# Fitting a nanobody to a charged sheet and its neighbouring loops

The site on bacterial 5-carboxymethyl-2-hydroxymuconate isomerase posed a problem of mixed chemistry. Its strands set aliphatic side chains among charged ones, beside loops rich in polar groups. A binder had to cover this surface while replacing the hydrogen bonds lost with displaced water.

Target sequence: MPHVILEGPLDLQQFCATYKPVVKQHDGEILKLLQAYLSTRGDEALIEAIAIQNGYPVRFLVQILSRNNRTTVKLYPGTDPEKTNGVKKIIGIVARQLKACSSGVQYGANNLGEFLLE

Starting nanobody: QVQLVESGGGLVQPGGSLRLSCAASGSFLGAFLVGWYRQAPGEQRESVASMDDEGNTMYADSVKGRFTISRDNAKNTVALQMNSLKPEDTAVYYCHAVFYFDNDEIDYWGQGTQVTVSS

A model of the two together, with the target as the first chain:
């Protein structure tokens, strides 16, 4: 399961307030980040995502949990998509967006490796 | 509950090697991510190396090519081989594991083992 920890202070409410949908297309692959939803407490967000590879769509939710200077980016368990490279790339995009908007944040433990390259 | 215990720290000269080991009181088989963090005095804790349940690894740029994380399922241990050590590697090294329990993530941390690189 794709999983990235971000270490340091991160304002998830501010991230969601400035969030914009993303569409990326590359070599028969389409990656979409669509609507974002913030929890009432402001410590969790969900992002609708679609990874299309060779015409085959995978629809899922990205889950962002942010507590105690630790933010986790992962798949929302209720969708359980096939863990394709497109799905991993989408998790990587979200992690990079969170890091870019949050000075002093560093990547922690993760299993994405190359999918986090800037 | 899982308890993590590090061993193998110590004093070493620049250019030397150390091998850290982390033993778990439970099984690492349930761990989604295992790895090592380090923290020098007055600095933020940083991830050094991690490995998932499929054997995929990630290394901090500062240690890439010098450090190697490995797992021994038969011994229920996780190790960090540290080669070509530099004074900048001086820190307390913590074993870290992430488990899923009923869709919740739980982190376990070791107590830490001191690594000192000094001539």

All structures and binding changes here came from a computational model judging predicted interfaces, and none was measured. Numbering runs sequentially along each chain, with no antibody scheme. Each round made substitutions in the parent, the best nanobody up to that point.

## CDR3 and the target's strands

Round 1 made F99N, and carrying it the nanobody was predicted to bind more weakly than the parent. Binder F99, in CDR3, had no stable target contact, and the variant could not be placed reliably, so contacts did not explain the loss. The parent stayed.

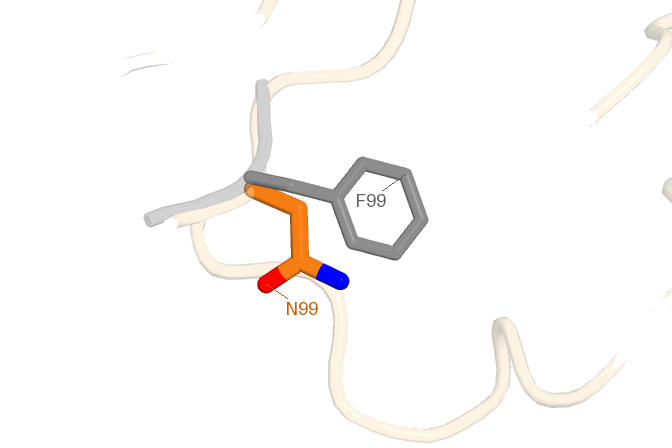
F99N on the parent's pose, with the old side chain gray and the new one orange; target residues, blue in these close-ups, are too distant to be drawn. Only one of the repeated predictions is pictured each time, with dashes for its possible hydrogen bonds; some don't hold up in repeat predictions, and the text doesn't count them.

Round 2 tried E105Y, which was expected to show far weaker binding and was dropped. Binder E105 had formed salt bridges with target R70 and K74 and hydrogen bonds with H3 and T72. The variant's pose was uncertain, but a bulky, neutral tyrosine probably could not replace a carboxylate between basic side chains.

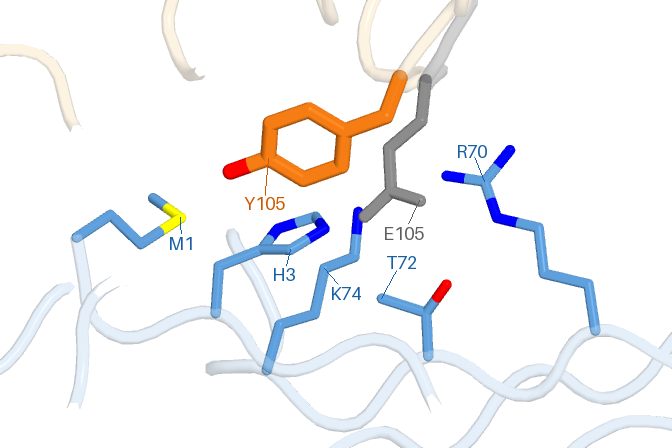
E105Y on the parent's pose, near target H3, R70, T72 and K74.

## CDR1, CDR2 and the target's loops

Round 3 combined F32N and D52N, and in prediction looked like a much worse binder. In CDR1, F32 had packed against target M1 and H3, while D52 in CDR2 had hydrogen-bonded to target N111. Losing the aromatic surface was a plausible cause, but no dependable pose emerged and the effects were inseparable. Neither was kept.

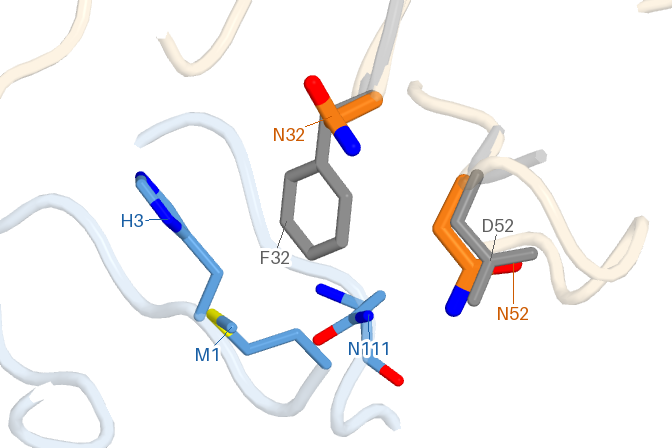
F32N and D52N on the parent's pose, near target M1, H3 and N111.

Round 4 introduced A31P, M58G and N103G, and modelled binding moved downward. Binder A31 had lacked a lasting contact, M58 had rested on target N110 and G113, and N103 on target P77. The glycines removed both packing side chains, but with the variant's placement unresolved, no single substitution could be blamed. The parent was retained.

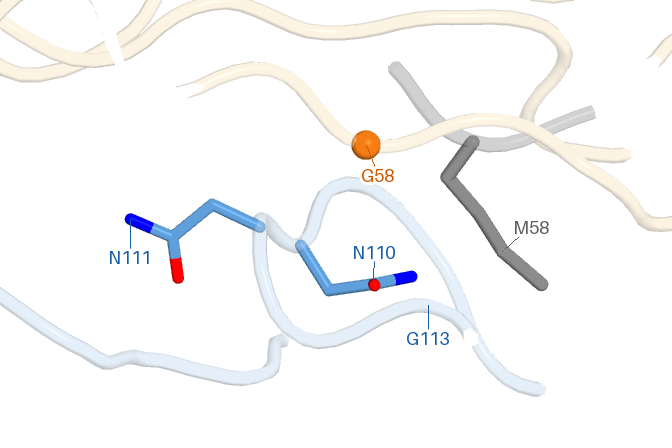
M58G beside target N110, N111 and G113.

Round 5 paired S50K with E105Y, giving a probably much weaker binder in the model, and was discarded. Binder S50, in CDR2, had packed against target A109 and hydrogen-bonded to the N110 backbone. No trustworthy pose resulted, and since E105Y alone had done great harm, the lysine's effect remained unknown.

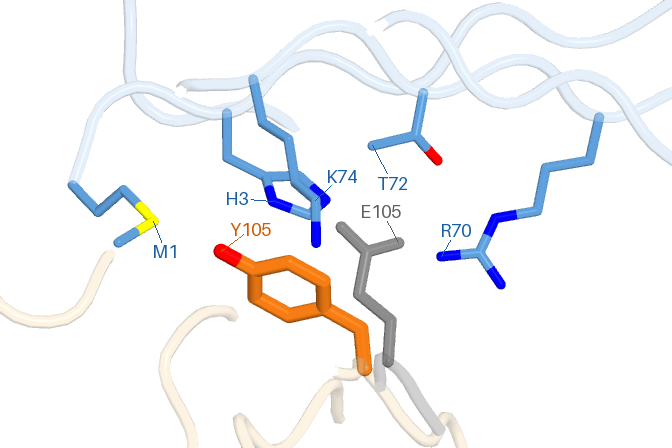
E105Y on the parent's pose, among target M1, H3, R70, T72 and K74.

Round 6 made S50Q alone, which was predicted to show far weaker binding and was also dropped. Glutamine can donate a hydrogen bond, as serine does, but reaches much farther. Although its geometry was undetermined, the result suggested little spare room against target A109 and N110.

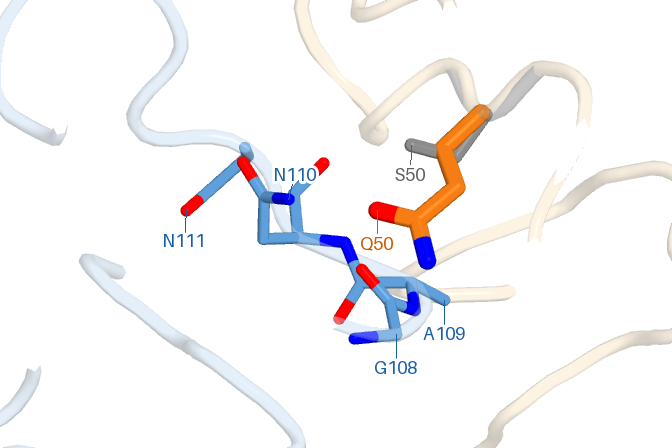
S50Q on the parent's pose, beside target G108, A109, N110 and N111.

## Charges around target K74

Round 7 brought D53S, Y100E and F101R, and the computed complex looked like an improvement. Binder Y100 had packed against target M1, H3 and K74 and hydrogen-bonded to H3, whereas E100 formed a salt bridge with K74. Positions 53 and 101 had no persistent contacts before or after. Binder D104 gained a salt bridge with target R67 and D107 packed against R70, while N103 left P77. Better charge pairing may have helped, though no substitution was isolated. All three entered the parent.

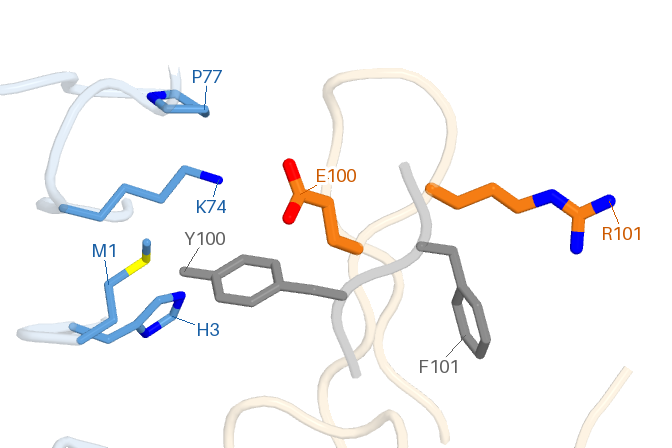
Y100E and F101R near target M1, H3, K74 and P77.

Round 8 made S50D, E100I and D107E, and per the model binding moved sharply downward. Isoleucine could not keep binder E100's salt bridge with target K74, and glutamate lengthened the acid that had paired with target R70. Aspartate put a charge where S50 had met the target backbone. Any of these might have mattered, and the pose was unreliable. None was kept.

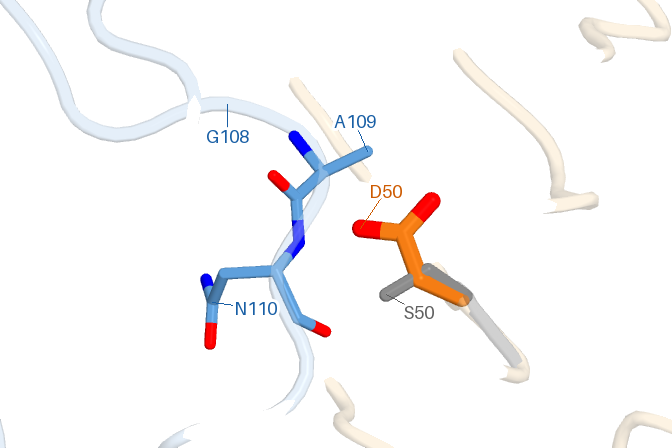
S50D on the parent's pose, beside target G108, A109 and N110.

## CDR2 along the target's backbone

Round 9 combined M58G and F99N, and carrying both the nanobody was predicted to be a stronger binder. It became the parent. In place of methionine's packing, binder G58 made a backbone-to-backbone hydrogen bond with target N110. Binder T57 made another with G113, and N56 packed against N111. Removing the side chain apparently let the chains approach.

N99 still lacked a stable contact. Binder E100 and D104 lost their salt bridges, and E105 its hydrogen bond to target H3. Both substitutions had appeared in losing variants, so their value seemed to depend on the surrounding sequence.

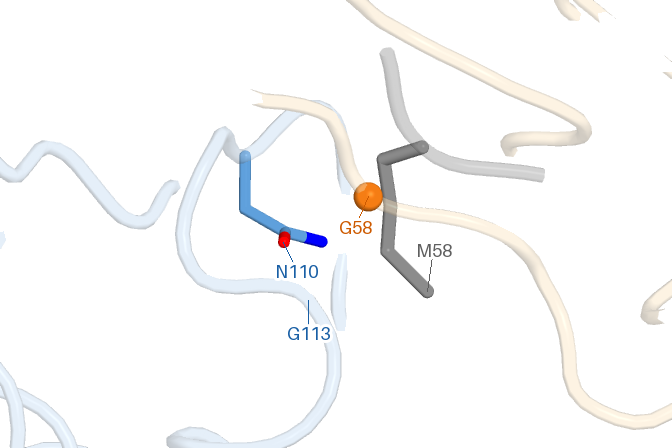
M58G beside target N110 and G113.

Round 10 tried D52G, which was expected to show stronger binding and was carried forward. Binder D52 had packed against and hydrogen-bonded to target N111. Glycine only grazed that residue, and binder E100 took up a hydrogen bond to it instead. The aspartate was evidently dispensable here, perhaps because its removal made room for another partner.

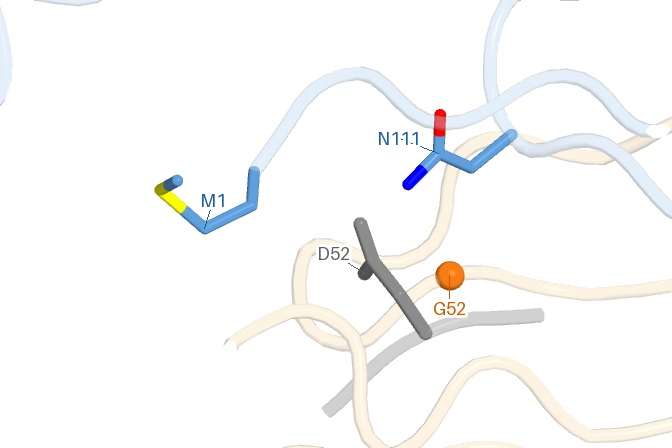
D52G near target M1 and N111.

## The aliphatic patches on the sheet

Round 11 introduced L29F, A31P and V98I, and the modelled variant looked like a better binder. Binder V98 had only brushed target H3 and I5, whereas the larger I98 packed against I5, plausibly filling a hydrophobic gap. Neither CDR1 position held a contact before or after. Binder N103 gained packing on target L65 and a backbone hydrogen bond with R67, and E105 gained one with R70. Binder E100 released target N111, and E105 stopped packing on T72. All three substitutions were kept, with the credit undivided.

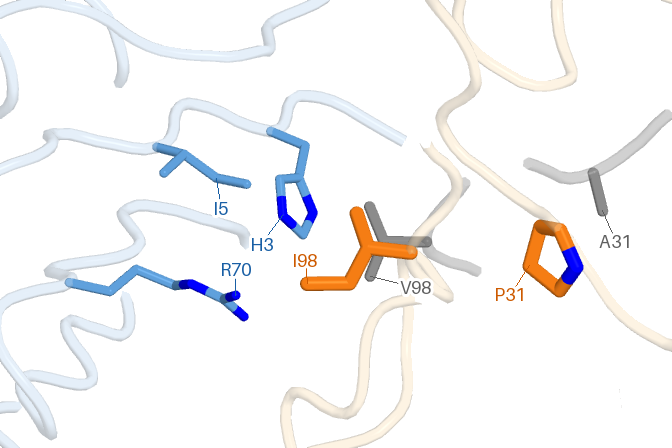
V98I and A31P, with target H3, I5 and R70.

Round 12 made L33Y, I98F and N103W, and computed binding fell steeply. Binder L33 had packed against target H3, A109 and N110, and I98 against I5. N103 had touched target L65 and hydrogen-bonded with R67 and K74. Aromatic rings may have crowded these fitted positions, but there was no credible pose to confirm it. The parent stayed.

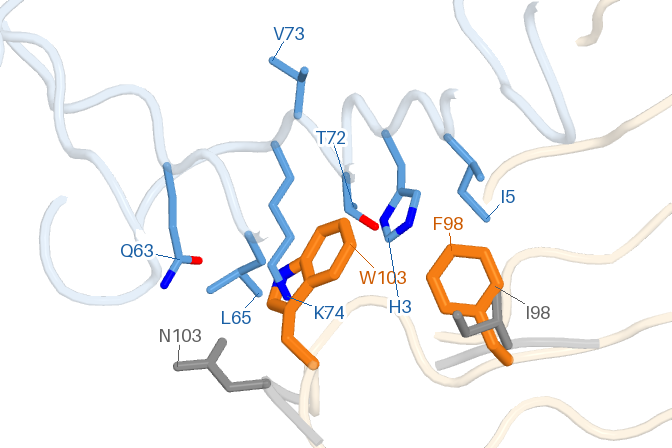
N103W and I98F on the parent's pose, near target H3, I5, Q63, L65 and K74.

Round 13 made N103Q, yielding a probably stronger binder in the model and a new parent. Binder Q103 exchanged asparagine's contacts for a hydrogen bond with target Q63 and packing on P77, presumably through its longer reach. Binder E105 recovered its packing on target T72 and its salt bridge with K74. The gain came despite binder R101 now lying near the like charge of target K83.

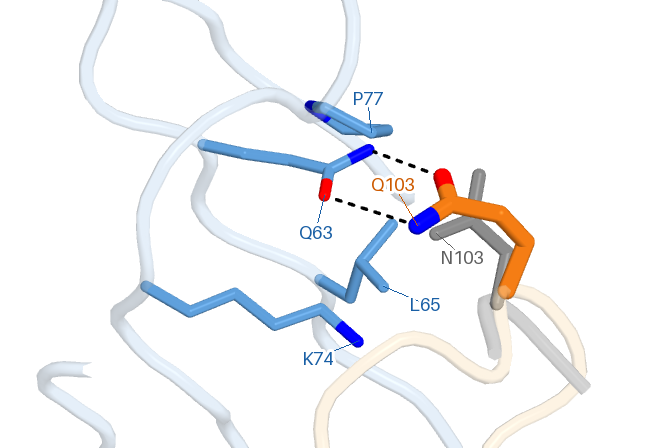
N103Q among target Q63, L65, K74 and P77.

## Around target A109, N110 and M1

Round 14 combined L33I, G58R and H96F, which were predicted to give far weaker binding and were dropped. Binder I33 kept target H3 and N110 but traded A109 for N111. F96 packed against target A109, which histidine had only skimmed. R58 packed against target Y107 and N110, but the backbone hydrogen bonds of binder positions 57 and 58 disappeared. So did binder R101's salt bridge with target D80 and Q103's bond to Q63, although E100 regained N111. The new packing apparently could not repay these losses.

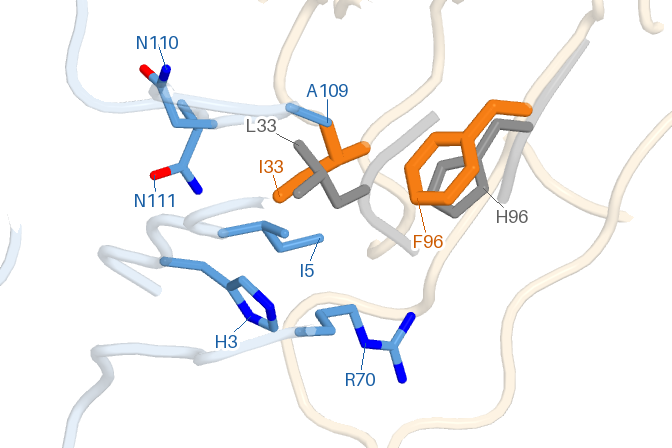
L33I and H96F near target H3, I5, A109, N110 and N111.

Round 15 tried S50L, M51H and R101M, and in prediction looked like a far worse binder. Leucine removed the hydroxyl of binder S50, beside the target N110 backbone, while M51 had scarcely reached N110. Binder R101 had packed against target M1 and paired with D80, a salt bridge methionine cannot form. The pose was indeterminate, though the loss fitted the earlier results at position 50. None was retained.

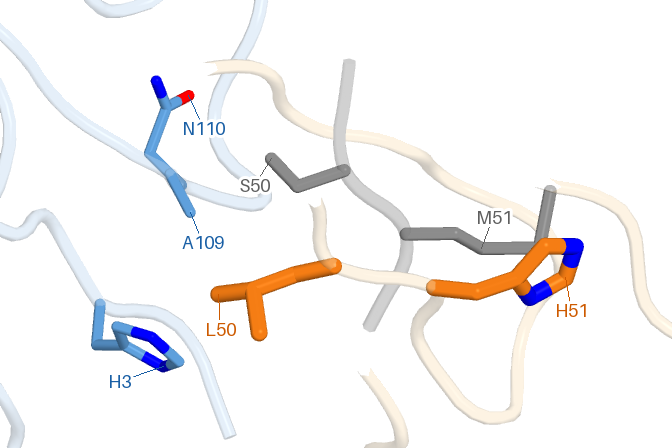
S50L and M51H on the parent's pose, near target H3, A109 and N110.

Round 16 made S53R and E54V, and modelled binding moved downward, leaving the parent in place. Both CDR2 residues had lightly touched target M1, and neither replacement held a contact. Binder E100 gained a hydrogen bond to target N111, but E105 lost its packing on T72 and salt bridge with K74. The cost may therefore have been indirect.

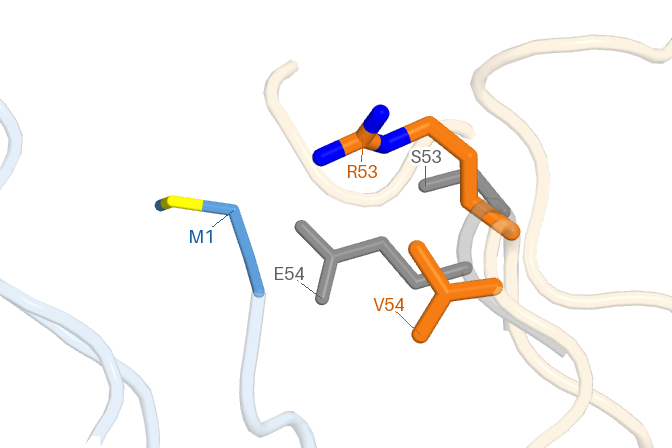
S53R and E54V near target M1.

## The interface as a whole

The best design came from round 13 and carried L29F, A31P, D52G, D53S, M58G, V98I, F99N, Y100E, F101R and N103Q. It was predicted to bind far better than the starting nanobody, with a confidently modelled interface.

Final nanobody: QVQLVESGGGLVQPGGSLRLSCAASGSFFGPFLVGWYRQAPGEQRESVASMGSEGNTGYADSVKGRFTISRDNAKNTVALQMNSLKPEDTAVYYCHAINERDQDEIDYWGQGTQVTVSS

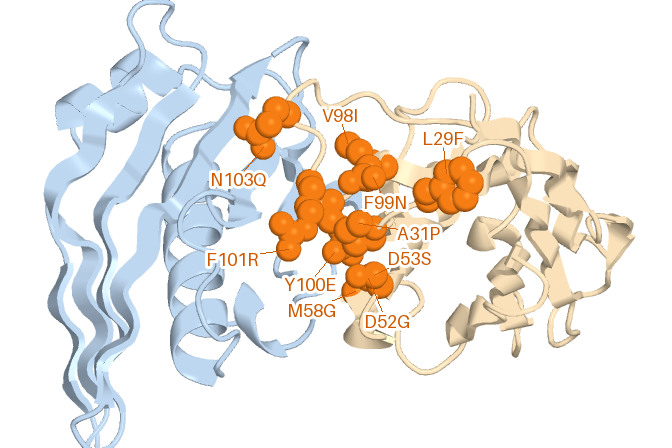
The final complex, with the target pale blue, the binder pale orange and side chains that differ from the start as orange spheres.

Against the sheet, the predictions favored acids at binder 105 and 107, facing target K74 and R70, and glutamine at 103, reaching Q63 and P77. The best design also had moderate aliphatic side chains at 33 and 98, against target H3 and I5 respectively, and arginine at 101 paired with target D80. Framework Y37, never varied, hydrogen-bonded to target E7 and the A109 backbone.

Along the target loop from N110 to G113, the predictions favored small binder residues: serine at 50, glycine at 52 and, in the later sequence context, glycine at 58, where backbone met backbone. They argued against enlarging S50 or replacing E105 with tyrosine and, less firmly, against aromatic bulk at 33, 98 and 103 or extra packing gained at the expense of backbone hydrogen bonds.